Scientist: One lysine of Ribonuclease 1 from Arabidopsis thaliana stands out, because both ends of an 88-residue minibinder converge on it.

The target sequence is: ASSSSEDFDFFYFVQQWPGSYCDTQKKCCYPNSGKPAADFGIHGLWPNYKDGTYPSNCDASKPFDSSTISDLLTSMKKSWPTLACPSGSGEAFWEHEWEKHGTCSESVIDQHEYFQTALNLKQKTNLLGALTKAGINPDGKSYSLESIRDSIKESIGFTPWVECNRDGSGNSQLYQVYLCVDRSGSGLIECPVFPHGKCGAEIEFPSF

The starting binder is: QNLSPEDPMFQELRQAYERAKRADPEGQRRILEEFRQRMRREGGAALEYLEIMGVDLDDILEQLLRFLQQNLEAAENYMNMLGNSVFR

Here is the predicted structure of the unmutated complex.
Amino acid sequence: ASSSSEDFDFFYFVQQWPGSYCDTQKKCCYPNSGKPAADFGIHGLWPNYKDGTYPSNCDASKPFDSSTISDLLTSMKKSWPTLACPSGSGEAFWEHEWEKHGTCSESVIDQHEYFQTALNLKQKTNLLGALTKAGINPDGKSYSLESIRDSIKESIGFTPWVECNRDGSGNSQLYQVYLCVDRSGSGLIECPVFPHGKCGAEIEFPSF
Amino acid sequence: QNLSPEDPMFQELRQAYERAKRADPEGQRRILEEFRQRMRREGGAALEYLEIMGVDLDDILEQLLRFLQQNLEAAENYMNMLGNSVFR
Repeated sequence: ASSSSEDFDFFYFVQQWPGSYCDTQKKCCYPNSGKPAADFGIHGLWPNYKDGTYPSNCDASKPFDSSTISDLLTSMKKSWPTLACPSGSGEAFWEHEWEKHGTCSESVIDQHEYFQTALNLKQKTNLLGALTKAGINPDGKSYSLESIRDSIKESIGFTPWVECNRDGSGNSQLYQVYLCVDRSGSGLIECPVFPHGKCGAEIEFPSF
Repeated sequence: QNLSPEDPMFQELRQAYERAKRADPEGQRRILEEFRQRMRREGGAALEYLEIMGVDLDDILEQLLRFLQQNLEAAENYMNMLGNSVFR
């Protein structure tokens, strides 16, 4: 019954700064369509439980089928680019996100709706615009974590969770931003729970 | 629900990390090298997923070792980031 497939409680909607993906010691590669825009890209839309756990791989009978999203491909390439090596179209990345995460919300949104929902959320959550309006620019300088968090909340209306990684020199930097979304996929909510981890009080915002 | 292949790999990495936190620098290197060699032998589909998604396990282990030897808080934060978004 649905209790063992217990309905998820909310989504994390996760966006990634490509400058912070590409300035570590590992190699990054641009998609076949070229260098992505200097903007946050979608990482994923992840069903979660409010206790901090999450479902995964919920329906092996529903594999990724790129023909179902052919009308979205231009938007997907723009807003959901891959930086994996070797360079590719992004389909392997989208396949992973659907099969691991998207199948776990299929009772609410199907495959096309899943990708369309993430694209709509990207449009509603202009992270870069929120930051630059507050004078926080991707210029390699450091900014307080508090100012980053507060600027996003001021512009978007909901408290983000900020994840950091480190560049090749070991400096902490703005990597990903999580926002929480209701079960329908259409509305932002305050996060019932945050992931584990801490950024430092001052973190870099690298160029891309 | 079924686990993706990378999920058990991260669970094993977490276990190796917890052991390494209690070891001296030579032990830390040995523990992570042992993990790397085991994953090369037994990782299979998990390694394939990581490679397709642009994740280089060797780079992860080198960076984790560097943090372990320099700053345990940085190492813990790195492990959290790996679990939140790299192995997810």

Colleague: That is target Lys100. The structures and binding effects we discuss may be plausible, but all are computed rather than measured. Each step alters the parent, the best binder so far, and residues are the binder's unless assigned to the target.

Scientist: Does changing glutamate 6 to leucine and phenylalanine 87 to glutamate leave affinity intact?

Colleague: No, predicted affinity drops sharply. Target Lys100 has a salt bridge with the parent's Glu6 and a hydrogen bond with the Phe87 backbone. Leucine cannot form that bridge, but the variant has no reliable placement, and either substitution could be responsible.

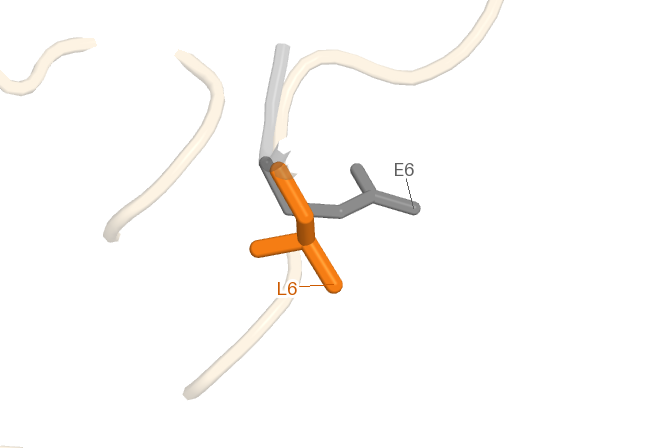
Glutamate 6 to leucine, with the old binder overlaid on the new pose; old side chains are gray, new ones orange, and target residues, absent here, blue. Each close-up shows one of several predicted models, with close polar atoms joined by dashes; some don't hold up in repeat predictions, and the text doesn't count them.

Scientist: Would methionine 53 to asparagine and asparagine 80 to leucine strengthen the grip?

Colleague: No, the modelled grip is far weaker, with no dependable pose. In the parent, Met53 rests against target Phe93, and Asn80 against target His196 and Gly197. Polar asparagine may suit the aromatic patch poorly, though leucine could share the blame.

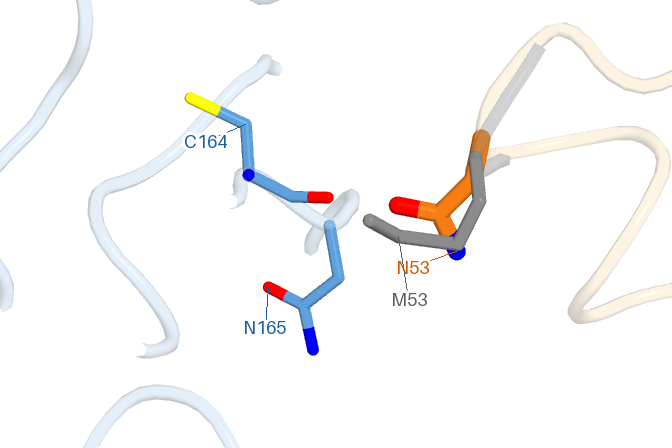
Methionine 53 to asparagine, overlaid in the new pose near target Cys164 and Asn165.

Scientist: Do isoleucine 52 to glutamate, asparagine 77 to glutamine, asparagine 80 to aspartate and glycine 83 to glutamate hurt binding?

Colleague: Yes, predicted binding suffers badly, and the new contacts are uncertain. The parent's Ile52 touches target Ala92, and Asn77 hydrogen-bonds to the target's Lys198 backbone. Putting charge into a nonpolar contact is one possible cause.

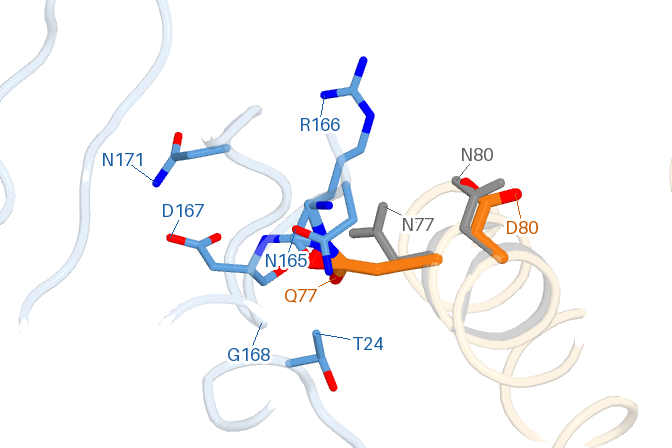
Asparagine 77 to glutamine and asparagine 80 to aspartate, overlaid in the new pose near target Asn165, Arg166 and Asp167.

Scientist: Does affinity survive serine 4 to tryptophan, methionine 81 to asparagine, asparagine 84 to lysine and serine 85 to tyrosine?

Colleague: No, computed affinity plunges, and no convincing pose emerges. In the parent, Ser4 bonds to target Asn57, while Met81, Asn84 and Ser85 gather around target Glu163. The replacements probably disrupt that close fit.

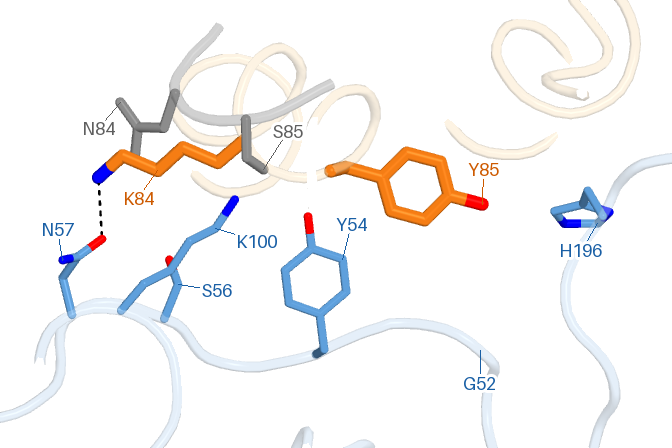
Asparagine 84 to lysine and serine 85 to tyrosine, overlaid in the new pose near target Tyr54, Asn57 and Lys100.

Scientist: Would glutamine 63 to arginine and asparagine 77 to aspartate tighten binding?

Colleague: No, predicted binding stays roughly where it was. Arg63 gains a hydrogen bond to the target's Arg166 backbone, while Asp77 gives up the one to target Lys198. These may offset each other, and the parent stays.

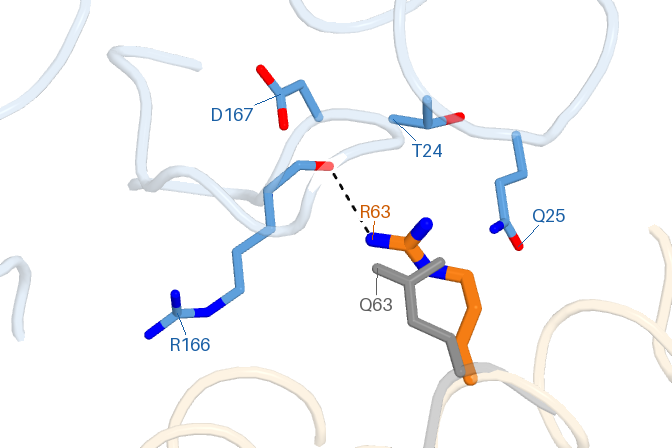
Glutamine 63 to arginine, near target Gln25, Arg166 and Asp167.

Scientist: Do methionine 53 to leucine and asparagine 80 to aspartate hurt binding?

Colleague: No, modelled binding is essentially unchanged, and neither is kept. Position 53 trades target Phe93 for target His96, and Asp80 still meets target Gly197. Leucine plausibly preserves enough of methionine's nonpolar character.

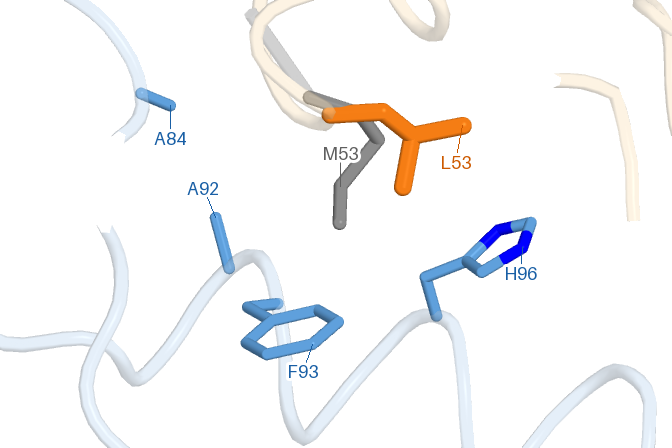
Methionine 53 to leucine, near target Ala92, Phe93 and His96.

Scientist: Is affinity intact after serine 4 to glutamine and serine 85 to leucine?

Colleague: No, expected affinity falls steeply, leaving no trustworthy pose. The parent's serines hydrogen-bond to target Asn57 and Glu163, respectively. At least one position seems to need a small polar side chain.

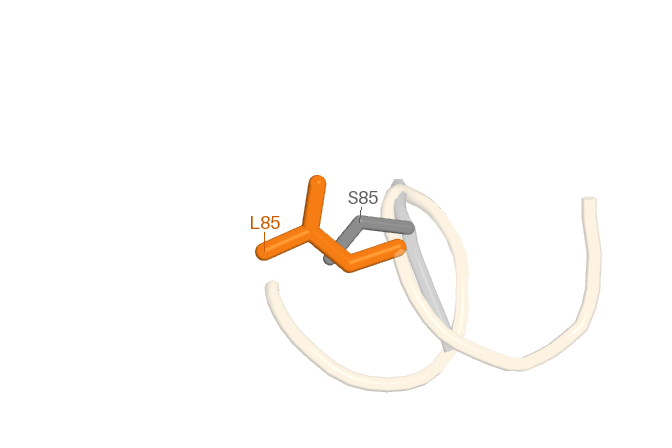
Serine 85 to leucine, overlaid in the new pose with no target residue nearby.

Scientist: Would leucine 3 to threonine, methionine 53 to phenylalanine, aspartate 59 to lysine and asparagine 80 to glutamine strengthen the grip?

Colleague: No, the predicted grip weakens greatly. The parent's Asp59 lies against target Lys26, so lysine there might be repelled. Without a credible pose, the cause remains open.

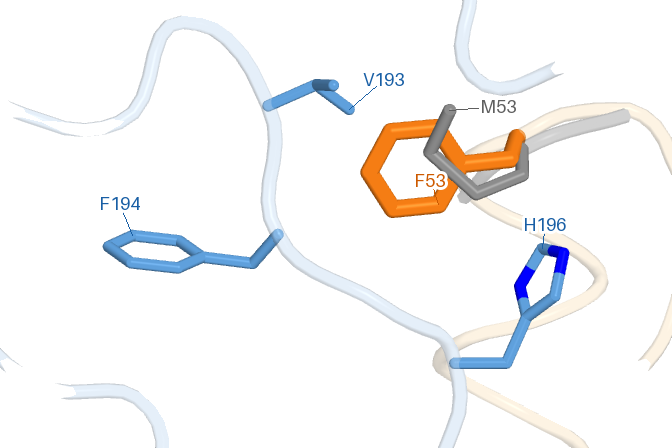
Methionine 53 to phenylalanine, overlaid in the new pose near target Val193, Phe194 and His196.

Scientist: Do asparagine 77 to aspartate and asparagine 80 to aspartate hurt binding?

Colleague: No, they are predicted to help, and this becomes the parent. Asp77 loses its hydrogen bond and only grazes target Arg166 and Lys198, while Asp80 stays against target His196 and Gly197. Negative charge may suit this basic region, although neither substitution brings a gain in its earlier pairing.

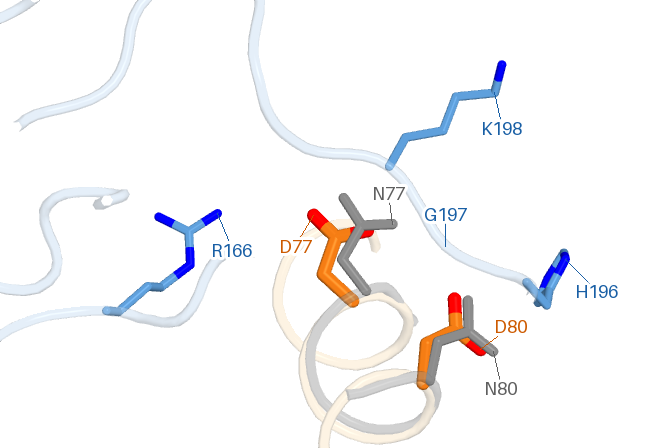
Asparagines 77 and 80 to aspartate, near target Arg166, His196, Gly197 and Lys198.

Scientist: Do glutamate 51 to alanine and glutamine 63 to arginine leave affinity intact?

Colleague: Probably not: computed affinity seems to drop, so the parent stands. Position 51 hardly meets the target either way. Arg63 reaches the target's Arg166 backbone, but Gly54 loses a backbone bond to target Lys26, which might outweigh it.

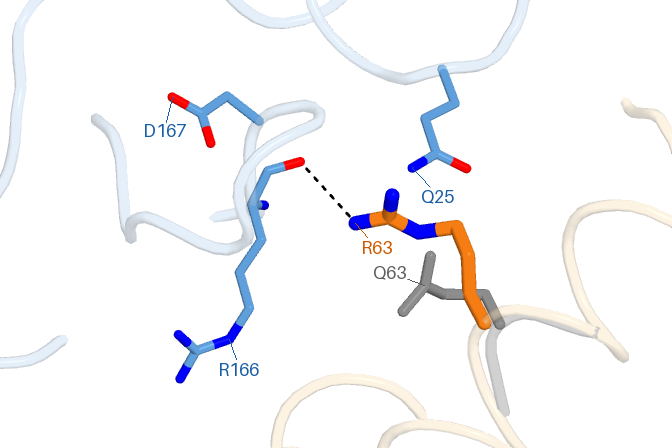
Glutamine 63 to arginine, beside target Gln25, Arg166 and Asp167.

Scientist: Would glycine 44 to glutamate and glutamine 63 to arginine strengthen binding?

Colleague: Yes, predicted binding strengthens, and both carry forward. Arg63 again bonds to the target's Arg166 backbone, and Met81 gains contact with target Asn165. Glu44 has no lasting target contact but may steady its helix better than glycine. Neither earns the credit alone.

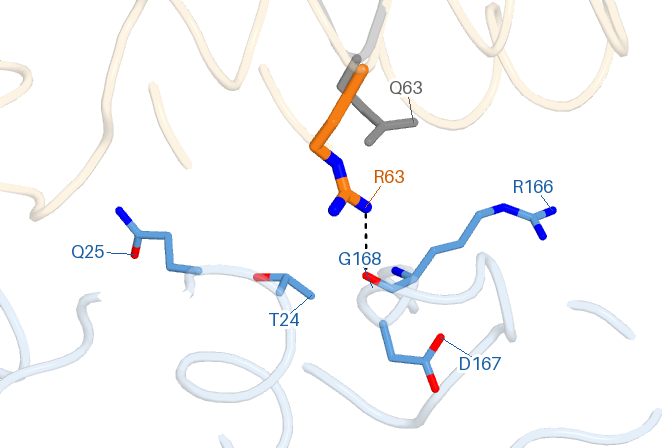
Glutamine 63 to arginine, with target Thr24, Gln25 and Arg166 through Gly168.

Scientist: Do arginine 22 to glutamine, tyrosine 49 to asparagine, arginine 63 to glutamine and aspartate 80 to asparagine hurt binding?

Colleague: Yes, modelled binding is far worse. Position 49 leaves target His96, and position 63 loses its bond to target Arg166. The binder shifts, and the salt bridges from Glu6 and Asp7 to target Lys100 break. Tyrosine's ring may help hold the pose.

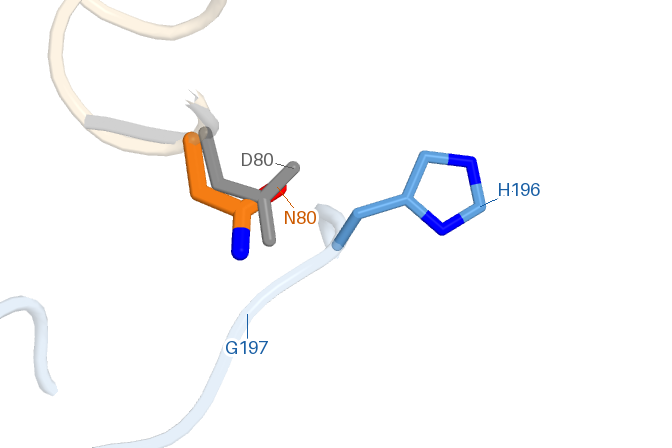
Aspartate 80 to asparagine, near target His196 and Gly197.

Scientist: Is affinity preserved with proline 8 to arginine, arginine 14 to lysine, glutamate 51 to alanine and asparagine 71 to aspartate?

Colleague: Predicted affinity actually increases, making this the parent. Only position 51 even brushes the target. Elsewhere, Arg88 gains hydrogen bonds with target Pro47 and His96, while Ser4 loses one to target Asn57. The substituted residues' own contacts do not explain the gain.

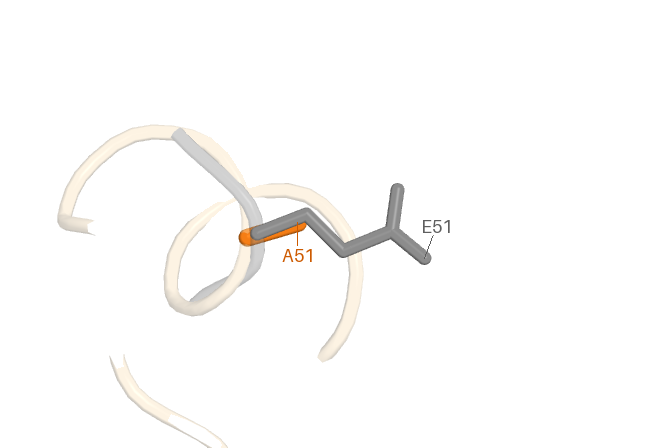
Glutamate 51 to alanine, with no target residue close enough to draw.

Scientist: Would arginine 63 to glutamine and alanine 74 to leucine improve the grip?

Colleague: No, expected binding stays about level, and the parent remains. The bonds from Arg63 to the target backbone at Arg166 and Asp167 disappear, but the larger Leu74 leans on target Arg166, perhaps compensating.

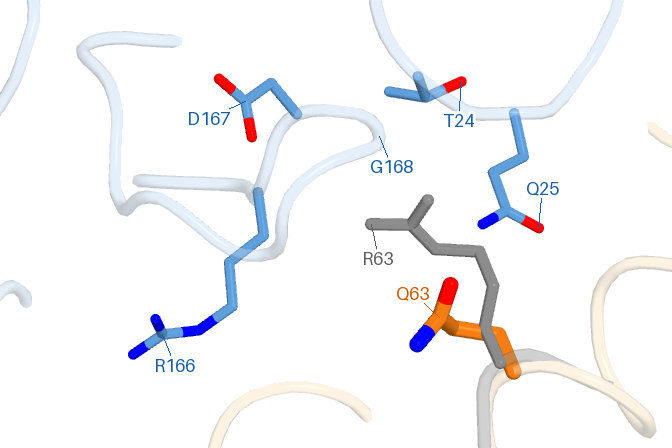
Arginine 63 to glutamine, near target Gln25, Arg166 and Asp167.

Scientist: Do glutamate 6 to tyrosine and tyrosine 49 to histidine hurt binding?

Colleague: Yes, they hurt predicted binding. Tyr6 replaces the salt bridge with packing and hydrogen bonds at target His96 and Lys100. His49 hydrogen-bonds to target His96 instead of packing there, and Met53 loses target Tyr21 and His43. The new bonds apparently cannot repay those losses.

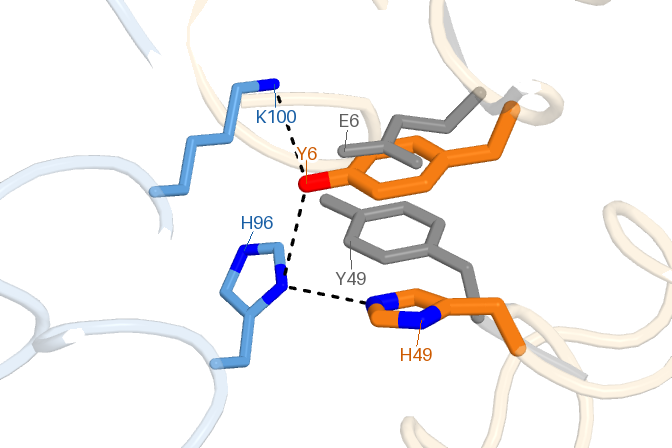
Glutamate 6 to tyrosine and tyrosine 49 to histidine, near target His96 and Lys100.

Scientist: Do arginine 63 to glutamine and aspartate 80 to asparagine leave affinity intact?

Colleague: No, computed affinity slips slightly. Gln63 lacks arginine's bonds to the target backbone, while Asn80 keeps the packing without the charge. This mild loss suggests that the earlier large one involving this pair owes more to position 49 or 22, though the parents differ.

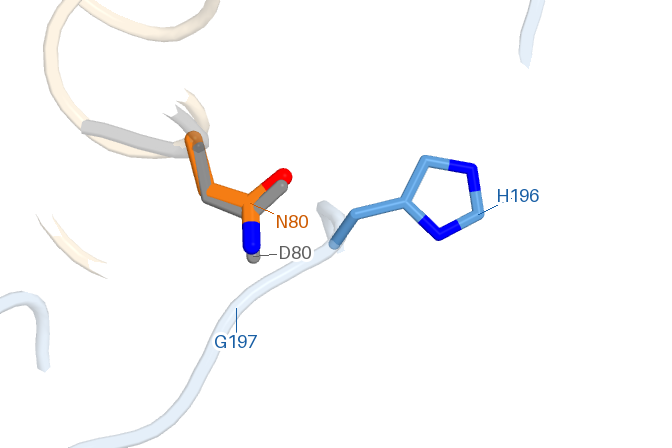
Aspartate 80 to asparagine, beside target His196 and Gly197.

Scientist: Would tyrosine 49 to phenylalanine, isoleucine 52 to leucine, arginine 63 to glutamine and aspartate 80 to histidine strengthen binding?

Colleague: No, modelled binding barely moves, so none is adopted. Gln63 loses touch with the target, but Phe49 and His80 retain their packing, and Leu52 reaches target His96 as well as Ala92. At position 49, the ring seems to matter more than the hydroxyl.

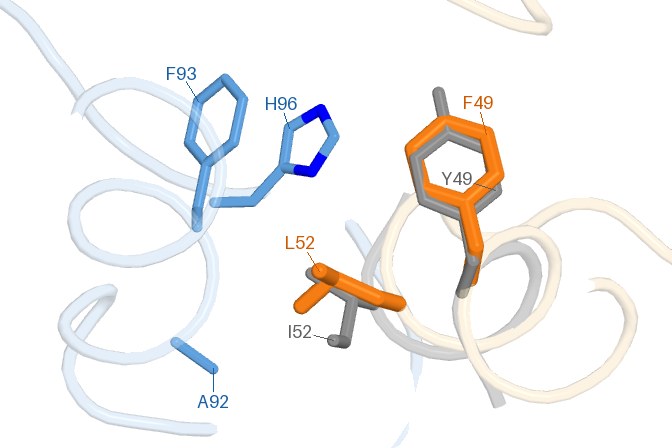
Isoleucine 52 to leucine and tyrosine 49 to phenylalanine, near target Ala92, Phe93 and His96.

Scientist: Do aspartate 59 to tyrosine, alanine 74 to glutamate, phenylalanine 87 to tyrosine and arginine 88 to tyrosine hurt binding?

Colleague: Yes, predicted binding suffers severely, with no settled pose. The parent's Arg88 nestles against target Trp46, Tyr54 and His101 and hydrogen-bonds to target Pro47 and Asn48. Tyrosine probably cannot replace a cation among those rings, though the other substitutions may contribute.

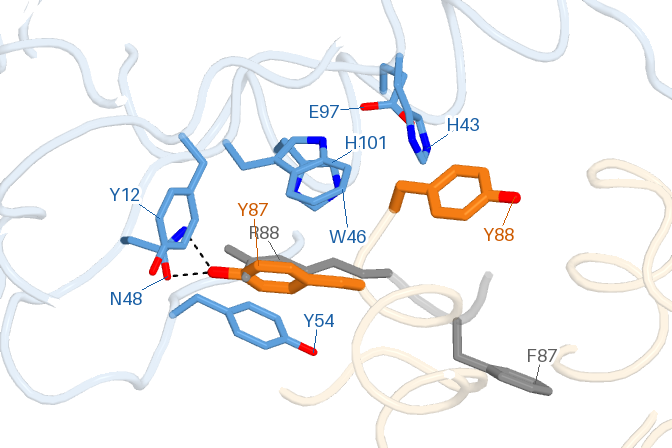
Arginine 88 and phenylalanine 87 to tyrosine, overlaid in the new pose near target Trp46, Asn48, Tyr54 and His101.

Scientist: Does affinity withstand aspartate 80 to glutamine and asparagine 84 to leucine?

Colleague: No, expected affinity drops heavily. Leu84 lies against target Trp161 and Glu163, but Asn84's hydrogen bonds to target Glu163, Tyr178 and His196 vanish, and Gln80 only skims the target. Nonpolar contact seems a poor exchange for that network.

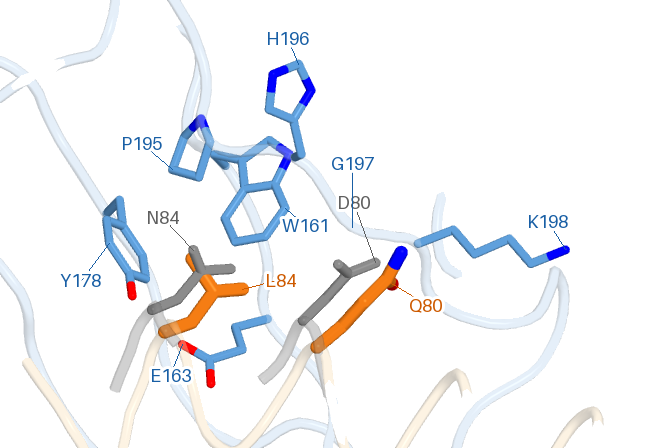
Asparagine 84 to leucine and aspartate 80 to glutamine, near target Trp161, Glu163, Tyr178 and His196.

Scientist: Which design comes out best?

Colleague: The one carrying Arg8, Lys14, Glu44, Ala51, Arg63, Asp71, Asp77 and Asp80, which is predicted to bind far better than the start.

Its sequence is: QNLSPEDRMFQELKQAYERAKRADPEGQRRILEEFRQRMRREGEAALEYLAIMGVDLDDILERLLRFLQQDLEAAEDYMDMLGNSVFR

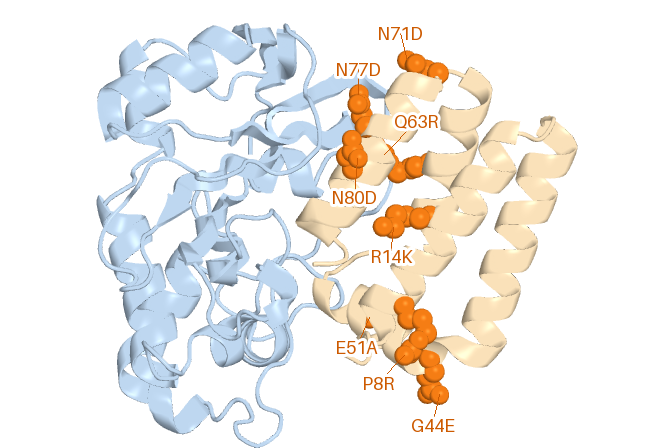
The final complex, with the target pale blue, the binder pale orange and side chains that differ from the start as orange spheres.

Scientist: So what does this target want from a binder?

Colleague: The predictions favor acidic side chains facing its basic ones: Glu6 and Asp7 at target Lys100, Asp56 and Asp59 at target Lys26, and Glu73 and Asp77 at target Lys198, with Asp80 nearby. They favor tyrosine or phenylalanine at 49 and aliphatic side chains at 52 and 53, against target Ala92, Phe93 and His96. Met81 and the small polar Asn84 and Ser85 surround target Glu163, and Arg88 fills the aromatic site by target Trp46. Arg63 bonds to the target backbone but appears replaceable.

Since the substitutions all come in groups, these preferences are inferences. The predictions argue against removing the acid at 6, placing polar side chains on the nonpolar patch, adding bulk at 84 or 85, and replacing Arg88.